User: Which surface of this bacterial GIY-YIG domain-containing protein does the nanobody cover?

Target: MGKTYFVYILASRKYGALYIGVTNDLVGRVYTHREELVRGQTSRYHIHSLVYFEVFEDIDEAILREKRLKKWRRAWKIELIEQGNPEWTDLYPELAAHW

Starting nanobody: EVQLVESGGGVVQPGGSLRLSCAASGFTISLYDMYWYRQAAGIERELIASIGRPGDITYVKSVKGRFTISRDNSENTMYLQMNSLRAEDTGLYYCAKKRLPNTLKLLLSGPPFHYWGQGTLVTVSS

Computed backbone of the complex, before any changes:
Amino acid sequence: MGKTYFVYILASRKYGALYIGVTNDLVGRVYTHREELVRGQTSRYHIHSLVYFEVFEDIDEAILREKRLKKWRRAWKIELIEQGNPEWTDLYPELAAHW
Amino acid sequence: EVQLVESGGGVVQPGGSLRLSCAASGFTISLYDMYWYRQAAGIERELIASIGRPGDITYVKSVKGRFTISRDNSENTMYLQMNSLRAEDTGLYYCAKKRLPNTLKLLLSGPPFHYWGQGTLVTVSS
Repeated sequence: MGKTYFVYILASRKYGALYIGVTNDLVGRVYTHREELVRGQTSRYHIHSLVYFEVFEDIDEAILREKRLKKWRRAWKIELIEQGNPEWTDLYPELAAHW
Repeated sequence: EVQLVESGGGVVQPGGSLRLSCAASGFTISLYDMYWYRQAAGIERELIASIGRPGDITYVKSVKGRFTISRDNSENTMYLQMNSLRAEDTGLYYCAKKRLPNTLKLLLSGPPFHYWGQGTLVTVSS
């Protein structure tokens, strides 16, 4: 049983509103956001597209990364997303298809 | 391609100092959390320090106050200044960066989820 954690970024659209989270179930957590099953920032602003994630084996490292990213300037978050995903393609459908 | 190259290790007396370097290529070092780990013989690798943007630094208790992590973004290089070295600091020192599984292909490749260098050996002996 390997333990895997994810730090992820959701966007409402390219250059739209951003949300940063951490989870041990990326597909399930993003599904919850996409269906607006939990009241909060992502449902209020329709922040549903998964545009970035990182994978961790250690929960403390994941939490630290999430906390650091939440303090970042918006421009730095955009730079991070665009280094690997310049078109802000929603990564969720491909991930969900394998579950 | 992401590469990390450690250097600066060597043999030093207790109480001495060494400065380790981690030269990075294939990515912009300032966008990611960077890590120093060490591994003594017969022990699992342990995290000793990390640095995030803009300069958010963490140390484990055993090195805090003796080691200083830093980076030079213009040289795409991270450093570890090690002072007041002790015999228990002997080991192979690695720099590391998280892999970016922005695609399913990268996620399915599985562990390890870090890029590692080859390591640089630090020996503290009297």

Model: It covers a set of strands and their neighbouring helices. CDR1 and CDR2 face a largely helical patch that includes the target's Arg65, Arg68 and Trp76, while CDR3 lies along the strand from target Tyr52 to Phe56. Numbering is sequential along each chain and follows no antibody scheme. All structures and binding outcomes here are computed rather than measured.

User: Taking the best design so far as the parent sequence each time, what's the binding outcome of mutating the nanobody's threonine 103 to isoleucine?

Model: No meaningful shift is predicted. Thr103 in CDR3 has no consistent partner, whereas isoleucine reaches target Phe53, Glu94 and Leu95. The binder's Pro101 loses target Val55, which may offset the gain. The mutation is not kept.

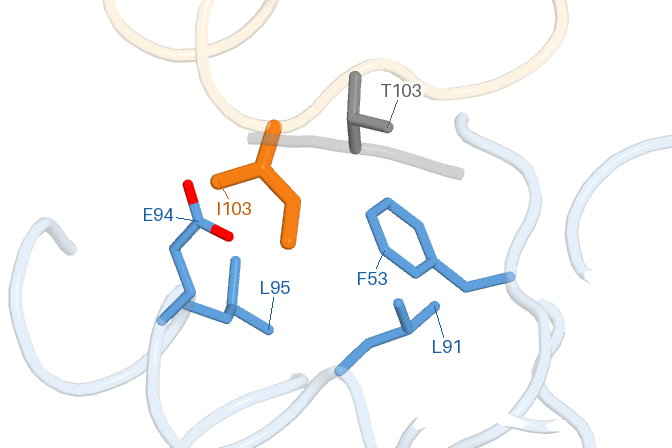
Threonine 103 to isoleucine, with the old side chain gray, the new one orange and target Phe53, Leu91, Glu94 and Leu95 blue. In every panel, a dashed line is a polar contact in that particular model; the text counts only contacts that most of the models share.

User: Good or bad for binding: aspartate 56 to serine with leucine 108 to valine?

Model: Bad, by prediction, so the parent sequence stays. Asp56 in CDR2 forms salt bridges with target Arg68 and Lys71, while Leu108 in CDR3 only grazes target His98. The design has no reliable placement. Losing the negative charge is a plausible cause, though neither mutation is isolated.

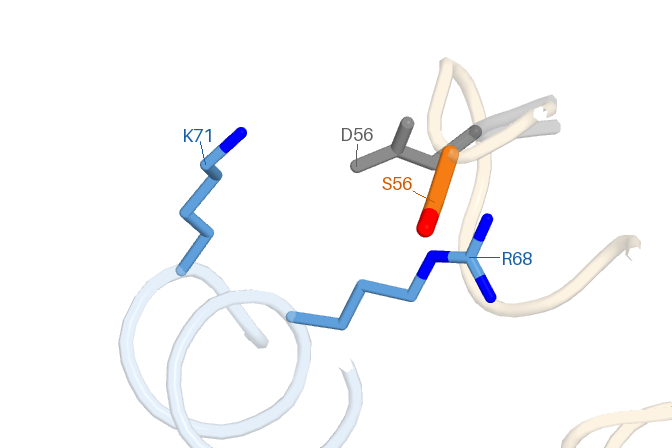
Aspartate 56 to serine, overlaid on the parent pose near target Arg68 and Lys71.

User: Does threonine 28 to arginine with phenylalanine 113 to tyrosine compromise recognition of the target?

Model: No, modelled recognition is essentially unaffected. In CDR1, Thr28 brushes target Gln83 and arginine finds no lasting partner. In CDR3, either ring at 113 rests against target Val55 and Glu57. Polar contacts elsewhere are both gained and lost, and neither mutation is kept.

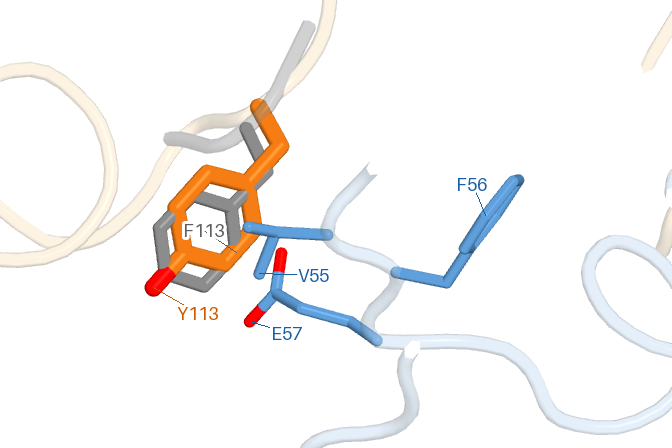
Phenylalanine 113 to tyrosine beside target Val55, Phe56 and Glu57.

User: Is leucine 107 to phenylalanine harmful or helpful?

Model: Neither, the prediction suggests. Leu107 in CDR3 touches target Phe6 and Val55, and the larger ring adds target Phe53 and Trp99. The contacts don't explain why this brings no benefit. Leucine stays.

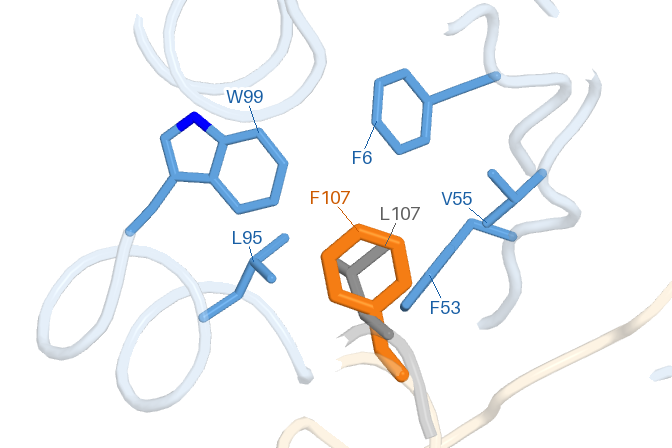
Leucine 107 to phenylalanine among target Phe6, Phe53, Val55 and Trp99.

User: What's the binding outcome of proline 54 to aspartate with phenylalanine 113 to proline?

Model: A predicted reduction, so both are dropped. Pro54 in CDR2 lies against target Trp76, and the binder's Phe113 covers target Val55 and Glu57. Both sites change at once and the resulting pose is uncertain, so this design cannot separate their effects.

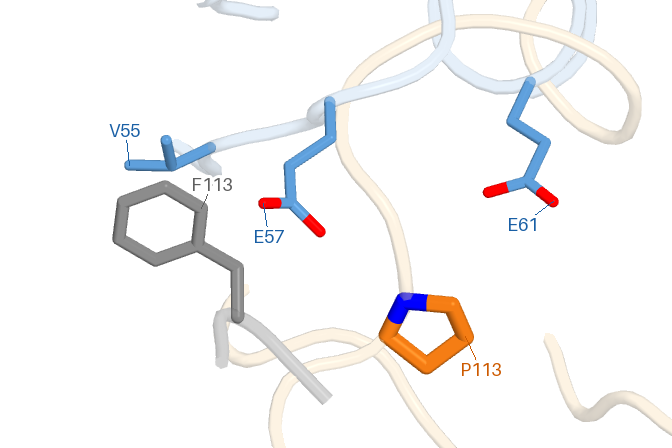
Phenylalanine 113 to proline, overlaid on the parent pose near target Val55, Glu57 and Glu61.

User: Good or bad for binding: proline 54 to methionine?

Model: Bad, as computed, and proline stays. A long, flexible side chain replaces the compact ring against target Trp76, and no dependable pose emerges. Hydrophobicity alone appears insufficient here.

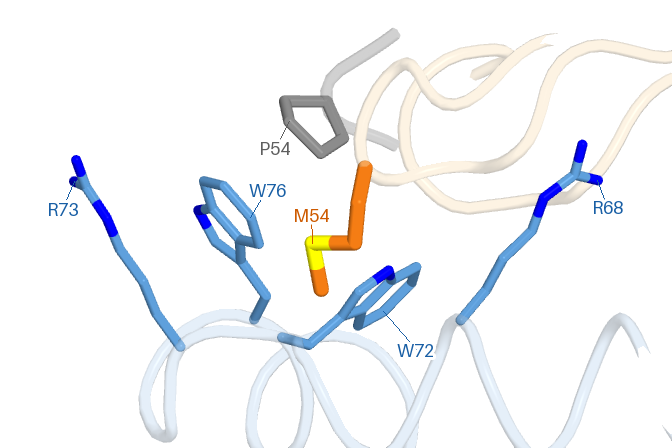
Proline 54 to methionine, overlaid on the parent pose near target Trp72 and Trp76.

User: Does proline 101 to valine with leucine 104 to valine compromise recognition?

Model: No, predicted recognition improves greatly, and this becomes the parent sequence. In CDR3, position 101 keeps target Val55 but leaves Phe53, while 104 keeps target Glu94 and Leu95 but leaves His98. Among other shifts, the binder's Lys98 gains a hydrogen bond to the backbone of target Val55. Valine favors extended backbones and may seat the loop better along the strand, but the credit belongs to the pair.

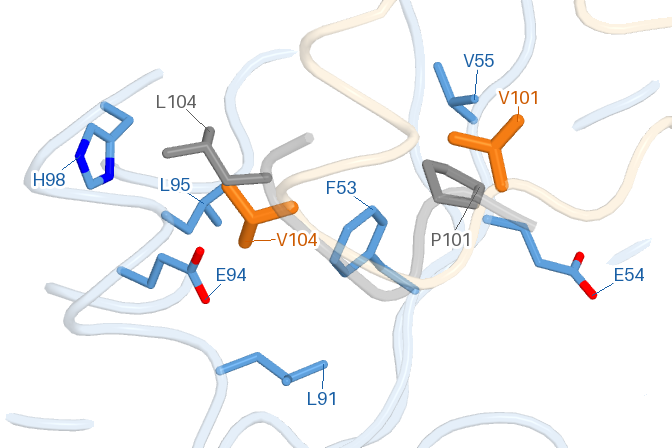
Proline 101 to valine and leucine 104 to valine near target Phe53, Val55, Glu94 and Leu95.

User: Is phenylalanine 113 to proline harmful or helpful on its own?

Model: Very harmful, according to the prediction, so it is dropped. The aromatic ring against target Val55 and Glu57 disappears, and the nanobody cannot be placed with confidence. Proline probably covers too little of that surface and may also distort CDR3.

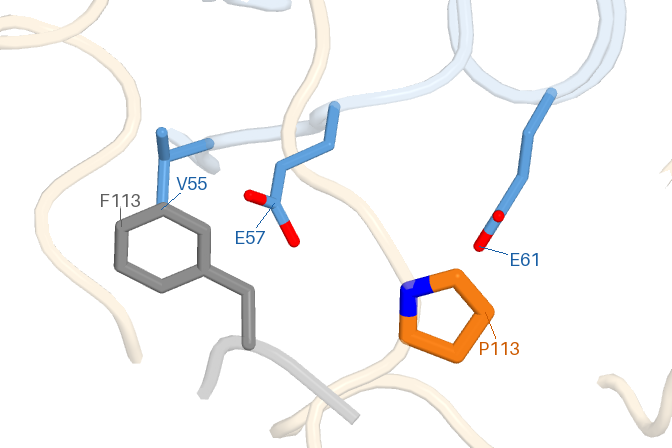
Phenylalanine 113 to proline, superimposed on the parent pose beside target Val55, Glu57 and Glu61.

User: What's the binding outcome of proline 54 to aspartate with lysine 98 to glutamine?

Model: A predicted improvement, and both join the parent sequence. The binder's Asp54 still lies against target Trp76. In CDR3, Gln98 stays against target Phe56 but trades lysine's hydrogen bond to the target's Val55 backbone for one to its Glu54. Either mutation could be responsible.

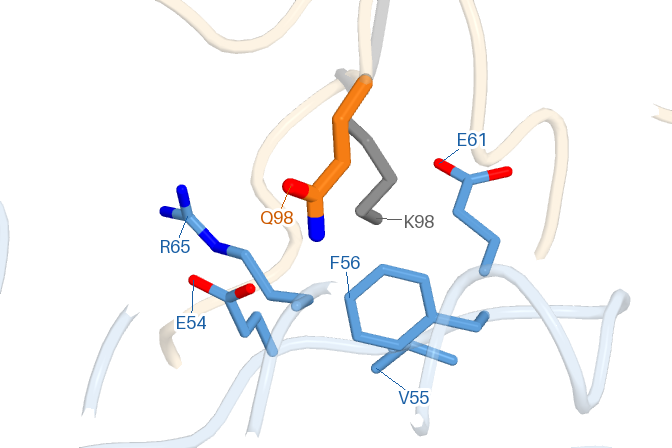
Lysine 98 to glutamine beside target Glu54, Val55 and Phe56.

User: Good or bad for binding: glutamine 98 to leucine with phenylalanine 113 to proline?

Model: Very bad, as modelled, and neither is kept. Leucine touches target Glu54 and Phe56 but cannot make glutamine's hydrogen bond. Proline retains target Glu57 and loses Val55. Given its earlier effect alone, proline may account for much of the drop.

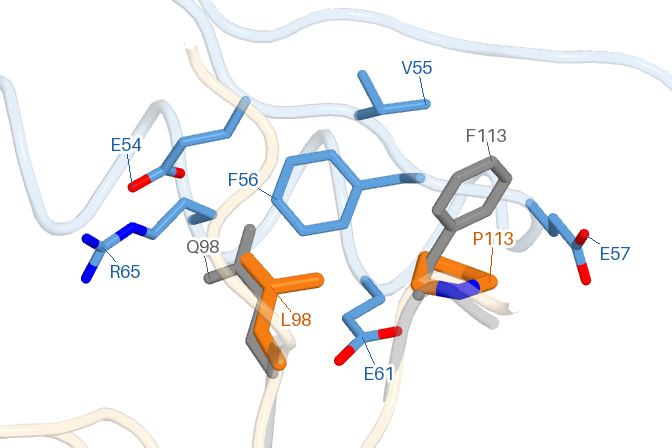
Glutamine 98 to leucine and phenylalanine 113 to proline along target Glu54 to Glu57.

User: Does aspartate 54 to arginine with valine 104 to asparagine compromise recognition?

Model: Yes, predicted recognition is severely compromised, so the parent sequence stands. Arginine adds bulk and reverses the charge beside target Trp76. Asparagine puts a polar amide where valine meets target Phe53, Glu94 and Leu95. Either could be unsuitable, but the pose is too uncertain to show new contacts.

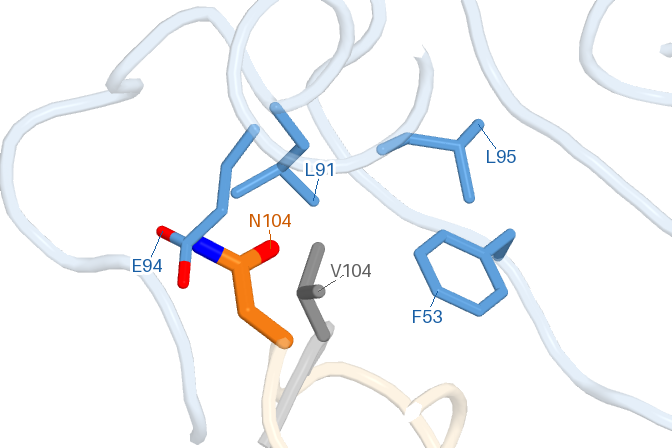
Valine 104 to asparagine near target Phe53, Leu91, Glu94 and Leu95.

User: Is glycine 52 to glutamine with aspartate 54 to leucine harmful or helpful?

Model: Strongly harmful in the prediction, so both are dropped. Gly52 in CDR2 scarcely reaches target Arg68, whereas glutamine hydrogen-bonds to it. Position 54 shifts from target Trp76 to Trp72. Meanwhile the binder's Arg53 loses both tryptophans, and its Asp33 loses the salt bridge to target Arg68. The larger side chains seem to displace useful contacts.

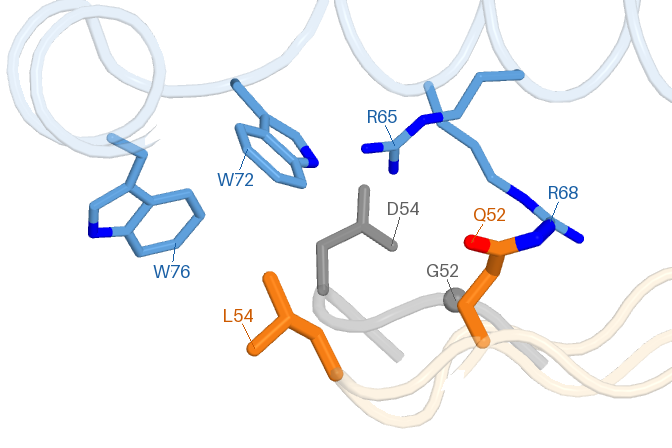
Glycine 52 to glutamine and aspartate 54 to leucine near target Arg68, Trp72 and Trp76.

User: What's the binding outcome of glutamine 98 to lysine with leucine 100 to arginine?

Model: No meaningful shift is expected, and the parent sequence stays. Lysine swaps the hydrogen bond with target Glu54 for one to the target's Val55 backbone. In CDR3, Leu100 touches target Glu54, whereas arginine bonds to the backbone of target Gln83. These exchanges may roughly balance.

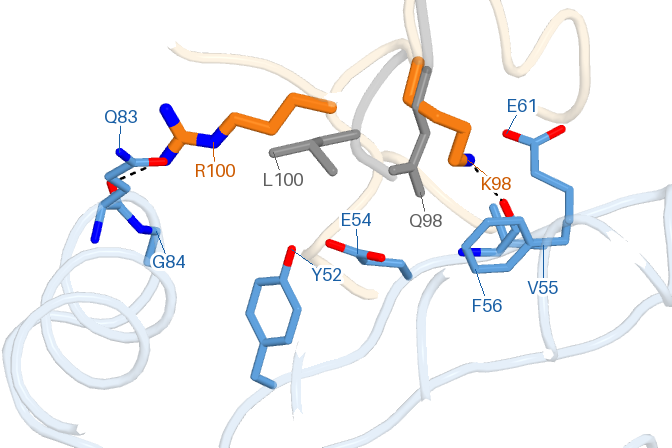
Glutamine 98 to lysine and leucine 100 to arginine near target Glu54, Val55, Phe56 and Gln83.

User: Good or bad for binding: phenylalanine 113 to tyrosine alone?

Model: Good, by prediction, and it joins the parent sequence. Both rings lie against target Val55 and Glu57, so the contacts don't explain the gain. Tyrosine's hydroxyl may suit this partly polar surface. Its earlier neutral result involves a different parent sequence and a second mutation.

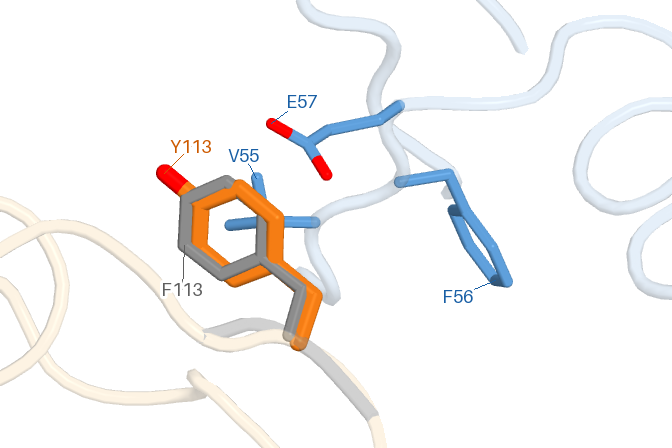
Phenylalanine 113 to tyrosine with target Val55, Phe56 and Glu57.

User: Does serine 50 to glutamine with glycine 52 to glutamine compromise recognition?

Model: Yes, modelled recognition falls sharply, and neither is kept. In CDR2, Ser50 hydrogen-bonds to target Arg68, but Gln50 merely skims target Leu64. Gln52 bonds to that arginine instead. Despite new contacts elsewhere, the binder's Arg53 again loses both target tryptophans, and its Asp33 loses the salt bridge to target Arg65. Crowding is a likely cause.

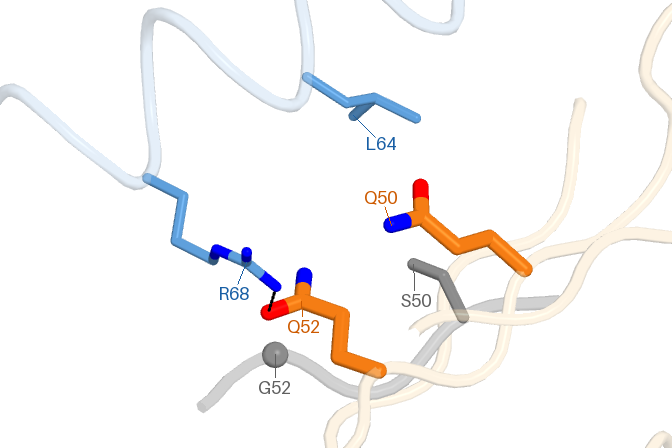
Serine 50 to glutamine and glycine 52 to glutamine beside target Leu64 and Arg68.

User: Is serine 50 to asparagine harmful or helpful?

Model: Neither, as computed. Asparagine, shorter than glutamine, preserves serine's hydrogen bond to target Arg68 and seems to do the same job. Serine stays.

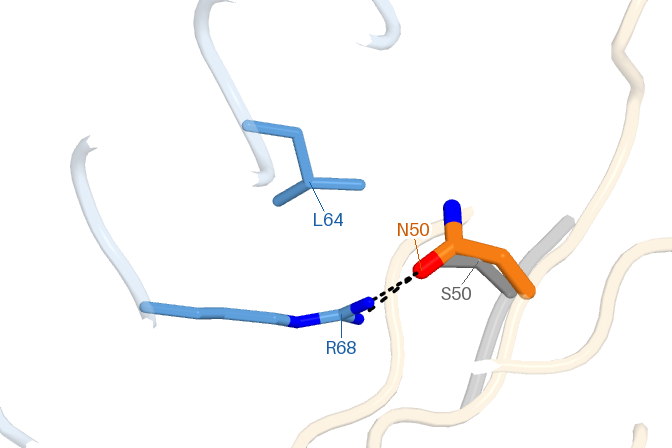
Serine 50 to asparagine beside target Leu64 and Arg68.

User: Which design comes out best overall?

Model: The one carrying proline 54 to aspartate, lysine 98 to glutamine, proline 101 to valine, leucine 104 to valine and phenylalanine 113 to tyrosine. Its predicted binding is far better than the starting nanobody's, and its interface is confidently modelled.

Final nanobody: EVQLVESGGGVVQPGGSLRLSCAASGFTISLYDMYWYRQAAGIERELIASIGRDGDITYVKSVKGRFTISRDNSENTMYLQMNSLRAEDTGLYYCAKQRLVNTVKLLLSGPPYHYWGQGTLVTVSS

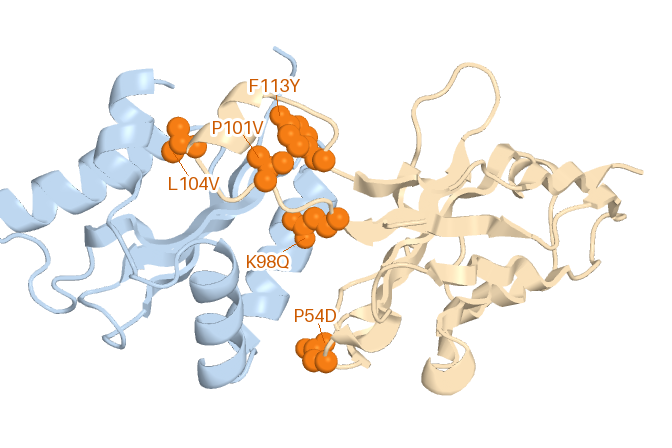
The whole final complex, with the target pale blue, the binder pale orange and side chains that differ from the start as orange spheres.

User: What does this target want from a binder?

Model: Along the strands, the predictions favor compact hydrophobic side chains in CDR3, with the pair Val101 against target Val55 and Val104 against target Phe53 and Leu95. They favor an aromatic ring at binder position 113, preferably tyrosine, and accept leucine or phenylalanine at 107. Binder position 98 appears suited to a hydrogen-bond donor lying against target Phe56.

On the helical side, they favor the binder's acidic Asp33 and Asp56 facing the target's arginines, and a small polar residue at 50 bonding to target Arg68. The binder's Arg53 lies against target Trp72 and Trp76 and pairs with target Glu79, with a short aspartate beside it at 54.

The predictions disfavor proline at binder position 113 and methionine at 54. Designs with glutamine at 50 or 52, leucine or arginine at 54, serine at 56, leucine at 98 or asparagine at 104 also fare worse, though that evidence comes only from paired mutations.